The target is the phosphocarrier protein HPr from Desulfovibrionales: MDTQTNVSETQRQYLTRRVCVVNELGLHARPAARLAQEAQKFSSRILLKAGAQEVDAKSILDILTLAARNGCGLEIMASGEDAAQAVEHLARLFRTKFQEG

The starting binder is a nanobody: EVQLLESGGGEVQPGGSLRLSCAASGFTSGFLVMSWYRQAPGKQREWVSSIISGGDTFGAESVKGRFTISRDNAKNTLYLQMSSLRAEDTAVYYCAKLVFPDGGKGSPGPVKLYWGQGTLVTVKP

Folding the sequences together gives this model.
Amino acid sequence: MDTQTNVSETQRQYLTRRVCVVNELGLHARPAARLAQEAQKFSSRILLKAGAQEVDAKSILDILTLAARNGCGLEIMASGEDAAQAVEHLARLFRTKFQEG
Amino acid sequence: EVQLLESGGGEVQPGGSLRLSCAASGFTSGFLVMSWYRQAPGKQREWVSSIISGGDTFGAESVKGRFTISRDNAKNTLYLQMSSLRAEDTAVYYCAKLVFPDGGKGSPGPVKLYWGQGTLVTVKP
């Protein structure tokens, strides 16, 4: 199944992208901080969703409350003028392990 | 008993500077993340800046180049050096400490999040 295409055309106001935590130690302090800092570069509202839990992707402490372990599936949700760029940029961070090696 | 106590808030003119301090006491182990958050009247609390246990720092885009987070290990004190202050920076500033007591062999322990009482920063119009 494709991870994302044309979601904004078929979804309400949020563009979504499924991602996976591939960092061996999970979404711990360093990747969470990197994610929050990179998310702050976009004007869109950005949420991370794990099951029923949604948190602000621009807050390191909110991200850490997800306690996302290695192998955890998440959704990046963005709404705003730069939502597509935000989703693509943040998804790339997940794929490259937030540059942890 | 663990506590975080912020100080250094006050009134300042636009373009001015302030240094906030957060004294941590009663903690028995290291920290995972120490952060500053702020909350303006009628708004949700928002992230300002963080320092992680390895020493790296991160900050919100809105304060880039203006605010610097630092920590004095000997005094167990977190700082926020604020410069080029603007009216939009008016808020109660909160210190937060996330303790990950032990990533331990076998399983991580529960994380605990502590908040200070806040210190008010007012930037005059």
């Amino acid at each position: 199944m494709d991870t994302q295409t044309n979601v904004s055309e078929t979804q309400r106001q949020y563009l979504t992208r499924r991602v996976c935590v591939v960092n061996e130690l999970g979404l711990h302090a360093r990747p969470a901080a990197r994610l929050a800092q990179e998310a702050q570069k976009f004007s869109s509202r950005i949420l991370l969703k794990a099951g029923a839990q949604e948190v602000d992707a621009k807050s390191i402490l909110d991200i850490l409350t997800l306690a996302a372990r290695n192998g955890c599936g998440l959704e990046i949700m963005a709404s705003g003028e730069d939502a597509a760029q935000a989703v693509e940029h943040l998804a790339r961070l997940f794929r490259t392990k937030f540059q942890e090696g | 008993e663990v506590q975080l106590l912020e100080s250094g808030g006050g009134e300042v003119q636009p373009g001015g500077s302030l240094r906030l301090s957060c004294a941590a006491s009663g903690f028995t182990s290291g920290f995972l993340v120490m952060s500053w958050y702020r909350q303006a009247p009628g708004k949700q609390r928002e992230w300002v800046s963080s320092i992680i246990s390895g020493g790296d720092t991160f900050g919100a885009e809105s304060v880039k180049g203006r605010f610097t987070i630092s920590r004095d290990n000997a005094k167990n004190t977190l700082y926020l050096q604020m410069s080029s202050l603007r009216a939009e920076d008016t808020a109660v500033y909160y210190c937060a400490k996330l303790v990950f007591p032990d990533g331990g062999k076998g399983s991580p322990g529960p994380v605990k999040l502590y908040w200070g009482q806040g210190t008010l920063v007012t930037v005059k119009p």

Residues are numbered sequentially along each chain, with no antibody numbering scheme. All structures and outcomes here are computed, so every verdict on binding is a prediction from a modelled interface, not a measurement.

The site is mostly helical. One stretch of the target supplies Ala29, Arg30, Ala33, Ala36, Gln37 and Gln40, and another offers the hydrophobic Ile60, Leu61 and Leu64. The nanobody uses its framework as well as its CDR loops. Its Trp47 spans both stretches, its Tyr37 hydrogen-bonds to target Ser59 and the backbone of Leu61, and its Asp56 forms a salt bridge with target Arg30. Each round makes replacements in the baseline, the best design so far.

Round 1 makes F31Y in CDR1, where the binder's Phe31 has no stable contact with the target. The modelled interface improves, and F31Y joins the baseline. Tyr31 makes no lasting contact either. Elsewhere, binder Asp56 gains packing against target Arg30, while binder Val33 loses touch with target Ala29. The contacts do not explain how the added hydroxyl helps.

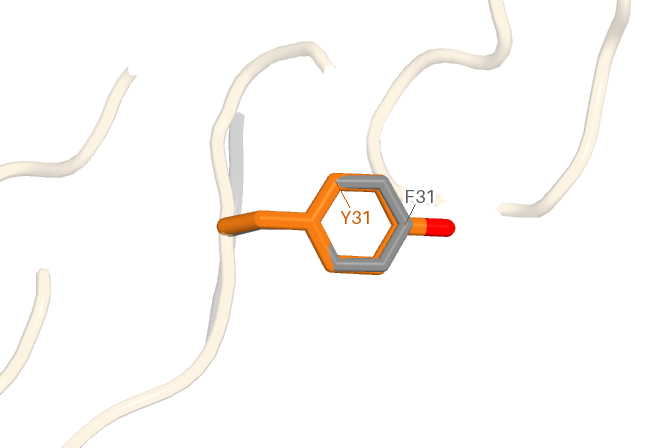
F31Y, with the old side chain gray and the new one orange; target residues, blue in these close-ups, are too distant to appear. Here and below, any dashes link polar atoms that lie close in one sampled model; the text goes by what most predictions agree on, which may be fewer bonds.

Round 2 tries P108E/L113V in CDR3. Pro108 grazes target Arg69, and Leu113 rests against target Leu61. With this pair the modelled interface deteriorates, and the baseline stands. Glu108 only brushes target Ala67 and Arg69, forming no salt bridge, and the shorter Val113 hardly reaches Leu61. Lost hydrophobic contact is a plausible cause, though the two replacements are not separated.

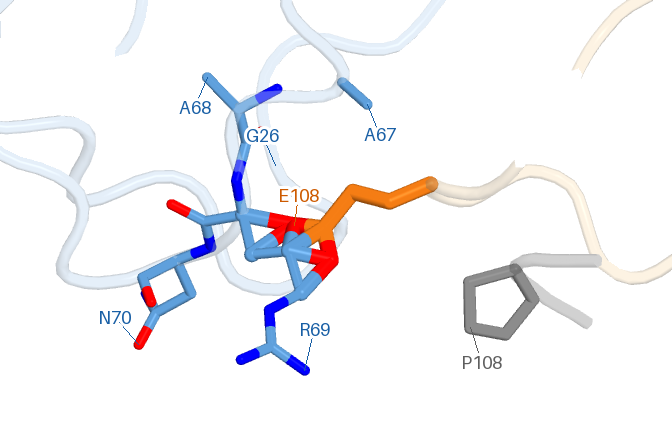
P108E with target Gly26, Ala67, Ala68, Arg69 and Asn70.

Round 3 combines S35F/G59A. Ser35 in CDR1 lightly touches target Ile60 and Leu61, and Gly59 in CDR2 just reaches target Gln37. The modelled interface deteriorates sharply, so neither is kept. The binder can no longer be placed reliably, leaving no new contacts to read. A phenyl ring may be too large for the serine's space, but Ala59 could also contribute.

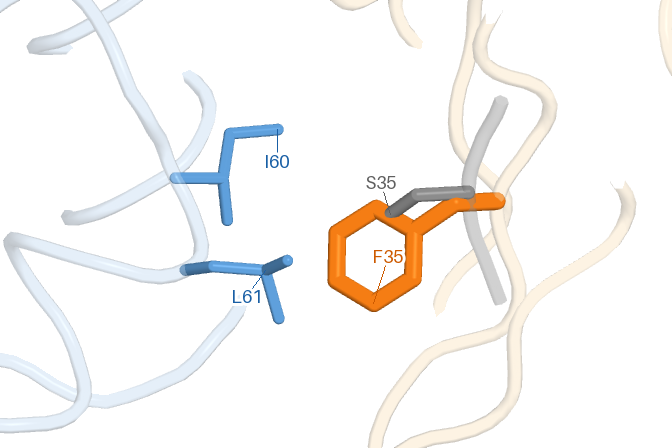
S35F beside target Ile60 and Leu61.

Round 4 makes S35M/L98F, changing the same serine along with CDR3's Leu98, which lies against target Leu61 and Leu64. A large deterioration of the modelled interface follows, and the pair is dropped. No dependable binding arrangement emerges. Both new side chains are hydrophobic like the patch they face, which suggests a problem of size or shape.

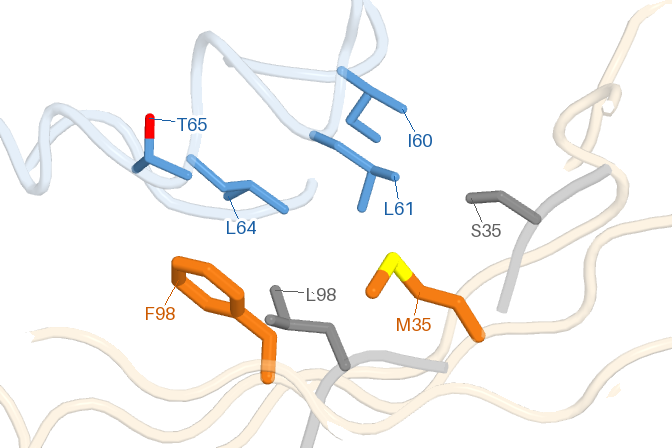
S35M/L98F with target Ile60, Leu61, Leu64 and Thr65.

Round 5 tests S35I/F58W. Ser35 borders the hydrophobic patch, while Phe58 in CDR2 covers target Ala33 and Gln37. The modelled interface deteriorates severely, leaving the baseline unchanged. The variant's position on the target is uncertain. Each replacement adds bulk, and either could crowd the site.

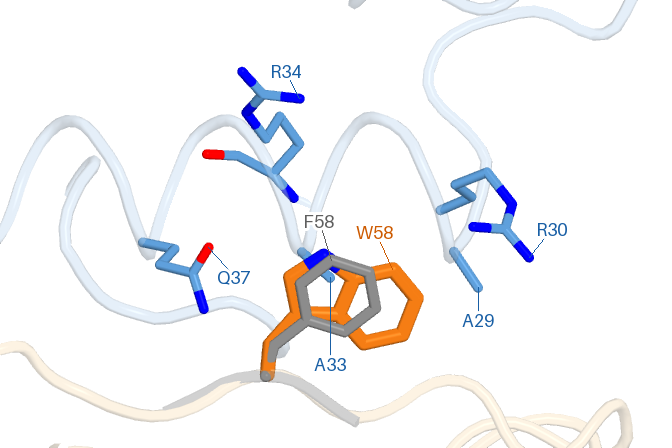
F58W, overlaid on the baseline pose, with target Ala29, Arg30, Ala33, Arg34 and Gln37.

Round 6 makes S35Y alone, at the serine that skims target Ile60 and Leu61. The modelled interface deteriorates greatly, and Ser35 stays. There is no trustworthy pose, but here the loss belongs to one replacement. The likely reading is that a residue making little contact can still sit where there is little room.

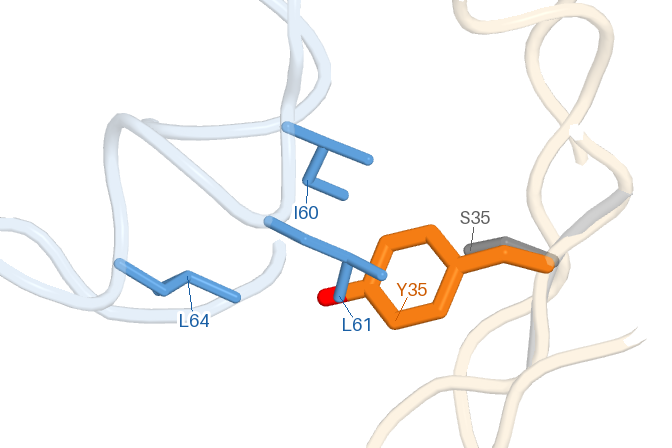
S35Y, overlaid on the baseline pose, with target Ile60, Leu61 and Leu64.

Round 7 tries S35Y/P108N, pairing that replacement with one at the CDR3 proline that grazes target Arg69. Again the modelled interface deteriorates far below the baseline, and both are discarded. The binder finds no reliable placement. Tyr35 was enough to do this alone, so the round says little about Asn108 except that it offers no rescue.

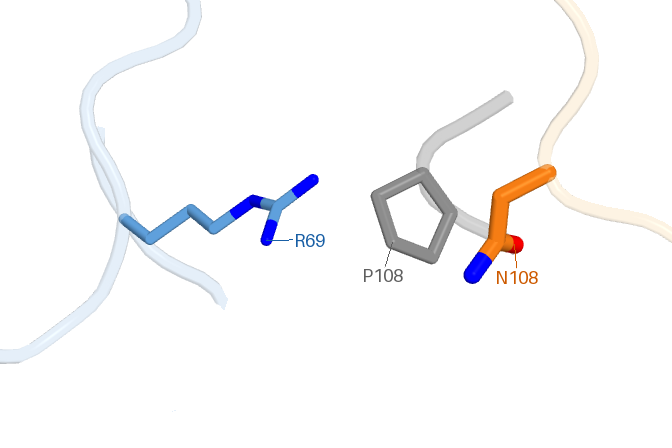
P108N, overlaid on the baseline pose, with target Arg69.

Round 8 introduces I52G/G59L in CDR2. Ile52 sits against target Ala29 and Arg30, and Gly59 is in faint contact with target Gln37. The modelled interface deteriorates, and the baseline holds. Gly52 loses the isoleucine's contacts, and packing also disappears between binder Val33 and target Ile60 and between binder Asp56 and target Arg30. In return, Leu59 makes a backbone hydrogen bond to Gln37, while binder Phe58 and Glu61 reach target Arg30 and Lys41, respectively. These gains may not repay the removal of a well-placed side chain.

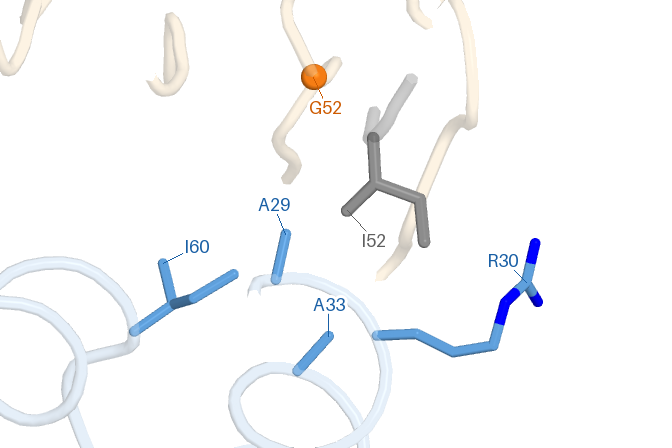
I52G with target Ala29, Arg30, Ala33 and Ile60.

Round 9 makes S50W/L98I. Ser50 in CDR2 touches target Ile60, and Leu98 meets target Leu61 and Leu64. The result is a steep deterioration of the modelled interface, and neither carries forward. No credible pose remains. Fitting tryptophan into a serine's space seems the likelier difficulty, although isoleucine's different branching may matter too.

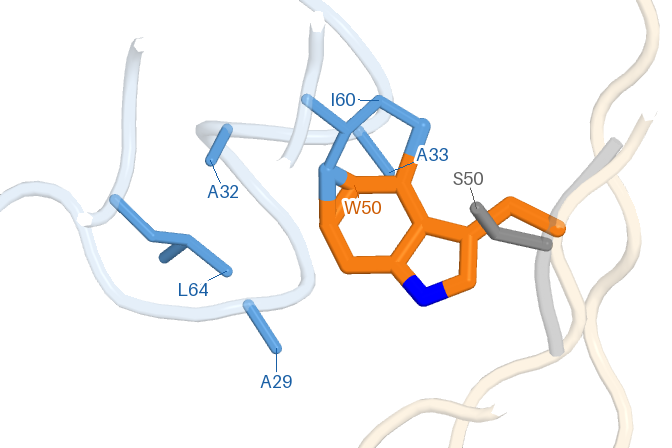
S50W among target Ala29, Ala32, Ala33, Ile60 and Leu64.

Round 10 tests D56E/F58M in CDR2. Asp56 both leans on target Arg30 and pairs with its charge, and Phe58 covers target Ala33 and Gln37. The modelled interface deteriorates, so the pair is set aside. Glu56 keeps the salt bridge without the packing, and Met58 touches only Ala33, though binder Glu61 gains a backbone hydrogen bond to target Gln40. A flexible methionine probably covers this helix less well than a flat ring.

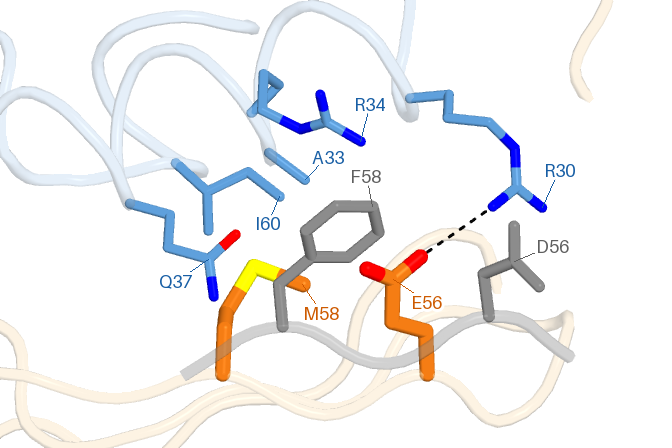
D56E/F58M with target Arg30, Ala33, Arg34, Gln37 and Ile60.

Round 11 makes F58Y, adding a hydroxyl to the ring over target Ala33 and Gln37. The modelled interface is essentially unchanged, and the baseline keeps Phe58. Tyr58 preserves both contacts, although binder Asp56 loses its packing with target Arg30. The shared ring appears to supply what this position needs.

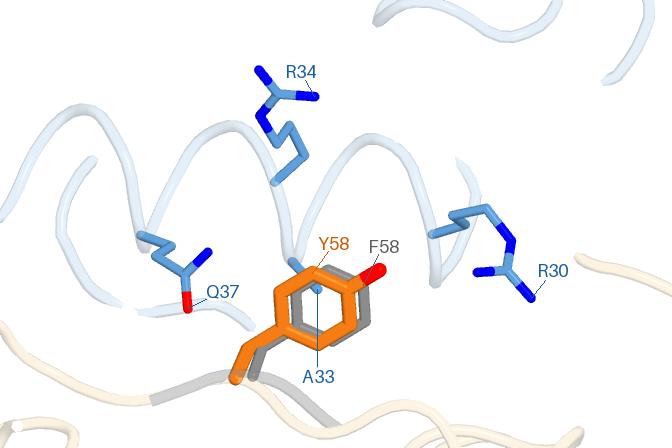
F58Y with target Arg30, Ala33, Arg34 and Gln37.

Round 12 combines D56E/V111S. Asp56 is the partner of target Arg30, while Val111 in CDR3 has no persistent target contact. The modelled interface improves, and both replacements enter the baseline. Glu56 retains the salt bridge and the packing, and Ser111 stays out of contact. The longer acid may meet the arginine more comfortably, or serine may suit the loop, but the contacts cannot decide. The result also points suspicion in round 10 toward Met58.

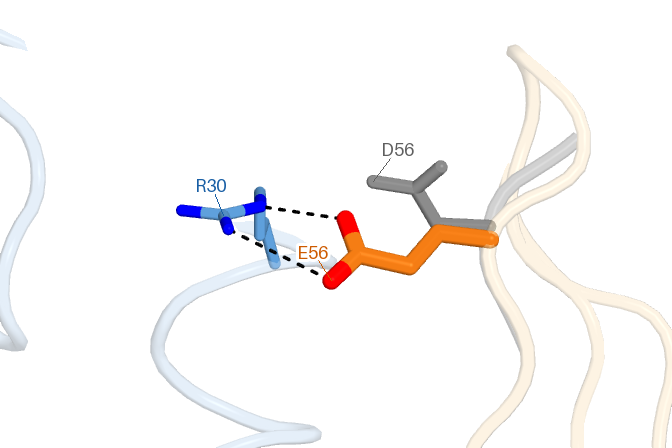
D56E beside target Arg30.

Round 13 tries P110G at a CDR3 proline that makes no regular contact with the target. The modelled interface holds about level, so Pro110 is retained. Gly110 does not engage the target either, and the proline's rigidity seems to matter little here.

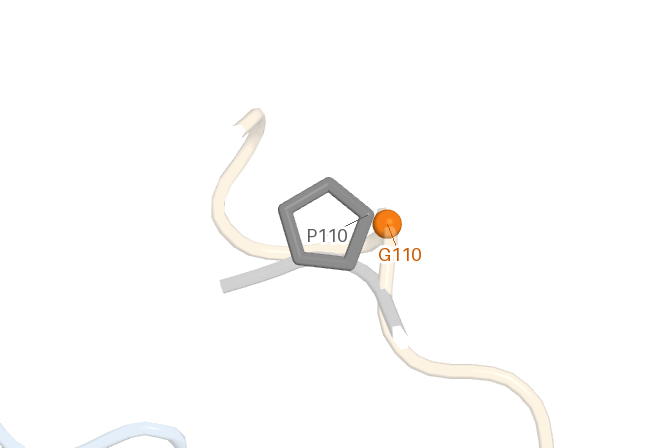
P110G, with no target residue near enough to draw.

Round 14 makes F58I/P108L. In the current baseline, Phe58 lies across target Ala33, Arg34 and Gln37, and Pro108 has no stable contact. The modelled interface deteriorates heavily, and the pair is rejected. The binder cannot be positioned with confidence. Loss of the ring at 58 would fit the methionine and tyrosine results, but an altered CDR3 shape cannot be excluded.

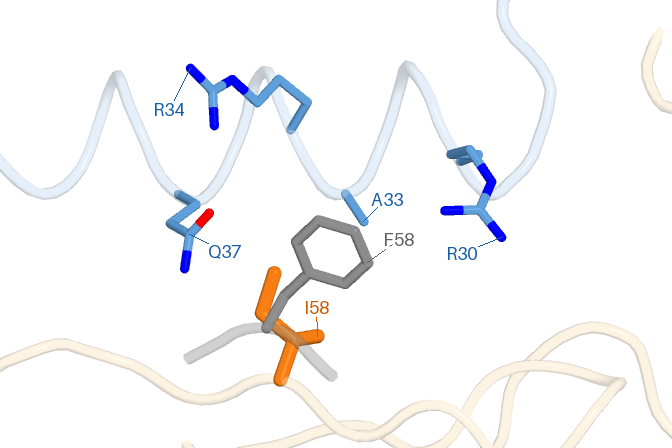
F58I with target Arg30, Ala33, Arg34 and Gln37.

Round 15 introduces M34E/K105I. Neither Met34 in CDR1 nor Lys105 in CDR3 consistently touches the target. Here the modelled interface improves, and the variant becomes the baseline. Glu34 remains out of contact, but Ile105 settles against target His28, Ala29 and Leu64, and the pose shifts. Binder Val33 trades target Ile60 for Leu64, and binder Ser35 now presses on target Leu61. Binder Trp47 gains packing with target Ala33 and loses it with Gln40, while binder Ile52 leaves target Arg30. The isoleucine plausibly extends the hydrophobic interface, although an indirect contribution from Glu34 remains possible.

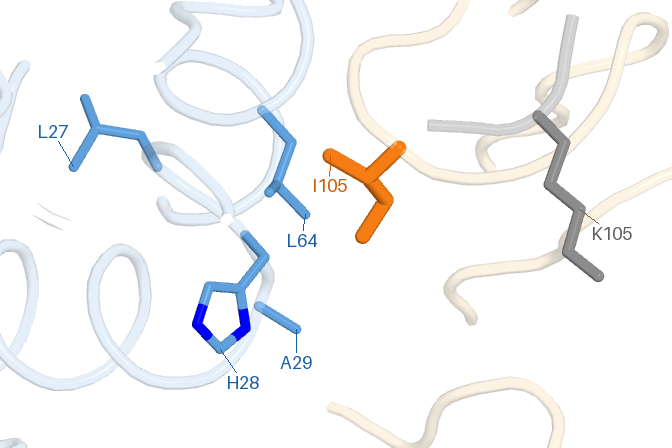
K105I, with the earlier binder overlaid on the new pose, beside target Leu27, His28, Ala29 and Leu64.

Round 16 tests S35I/G106H. Ser35 rests on target Leu61, and Gly106 in CDR3 forms a backbone hydrogen bond to target Arg69. The modelled interface deteriorates by a wide margin, and the baseline is kept. No reliable pose is found, as with every other enlargement of Ser35. Histidine might also disturb a backbone shape that glycine adopts easily.

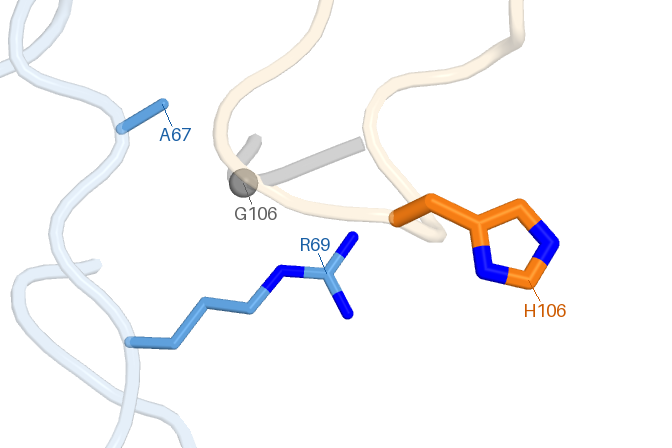
G106H, overlaid on the baseline pose, with target Ala67 and Arg69.

Round 17 makes S50K/I105F. Ser50 contacts target Ile60, and Ile105 fits against target His28, Ala29 and Leu64. The modelled interface deteriorates drastically, so neither is adopted. The placement is too uncertain to assign contacts. Lysine could bury a charge beside Ile60, and phenylalanine could overfill the isoleucine's space.

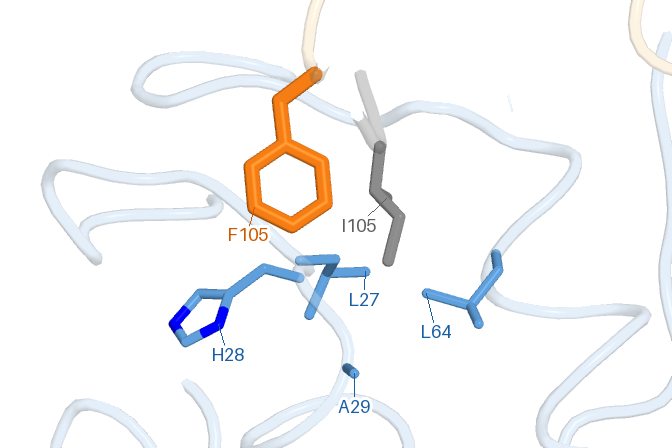
I105F, overlaid on the baseline pose, with target Leu27, His28, Ala29 and Leu64.

The highest-ranked design is the round 15 variant, carrying F31Y/M34E/D56E/K105I/V111S. Its interface is confidently modelled and predicted to be far better than the starting one. Its sequence is: EVQLLESGGGEVQPGGSLRLSCAASGFTSGYLVESWYRQAPGKQREWVSSIISGGETFGAESVKGRFTISRDNAKNTLYLQMSSLRAEDTAVYYCAKLVFPDGGIGSPGPSKLYWGQGTLVTVKP

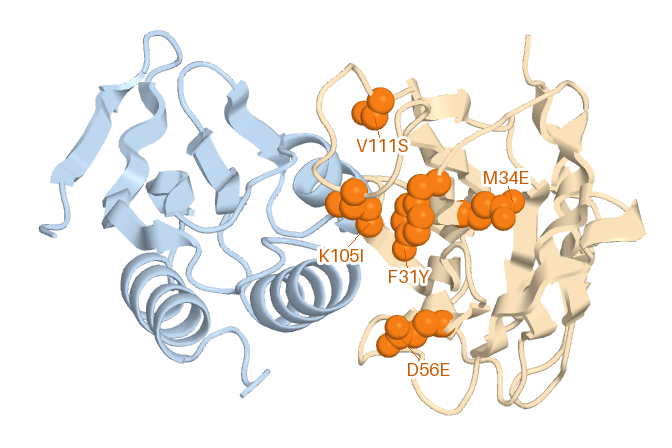
The whole final complex, with the target pale blue, the binder pale orange and side chains that differ from the start as orange spheres.

The predictions favor a closely fitted, mostly hydrophobic surface over target Ile60, Leu61 and Leu64. Binder Val33, Leu98 and Phe100 help supply it, and the aliphatic Ile105 extends it toward target His28 and Ala29. The framework aromatics Tyr37 and Trp47 add packing and hydrogen bonds, though neither is varied here. Along the other helix, the models prefer a binder with a hydrophobic side chain at 52, phenylalanine or tyrosine at 58, and an acid at 56 to pair with target Arg30. Backbone hydrogen bonds from binder Gly59 and Gly106 to target Gln37 and Arg69 complete the interface.

The predictions also favor keeping binder positions 35 and 50 small, as serine is. Bulk at 35 is the clearest thing to avoid. Large or charged residues at 50, changes to Leu98, shorter side chains at 52 or 113 and loss of the ring at 58 also look unfavorable, although that evidence comes only from paired replacements.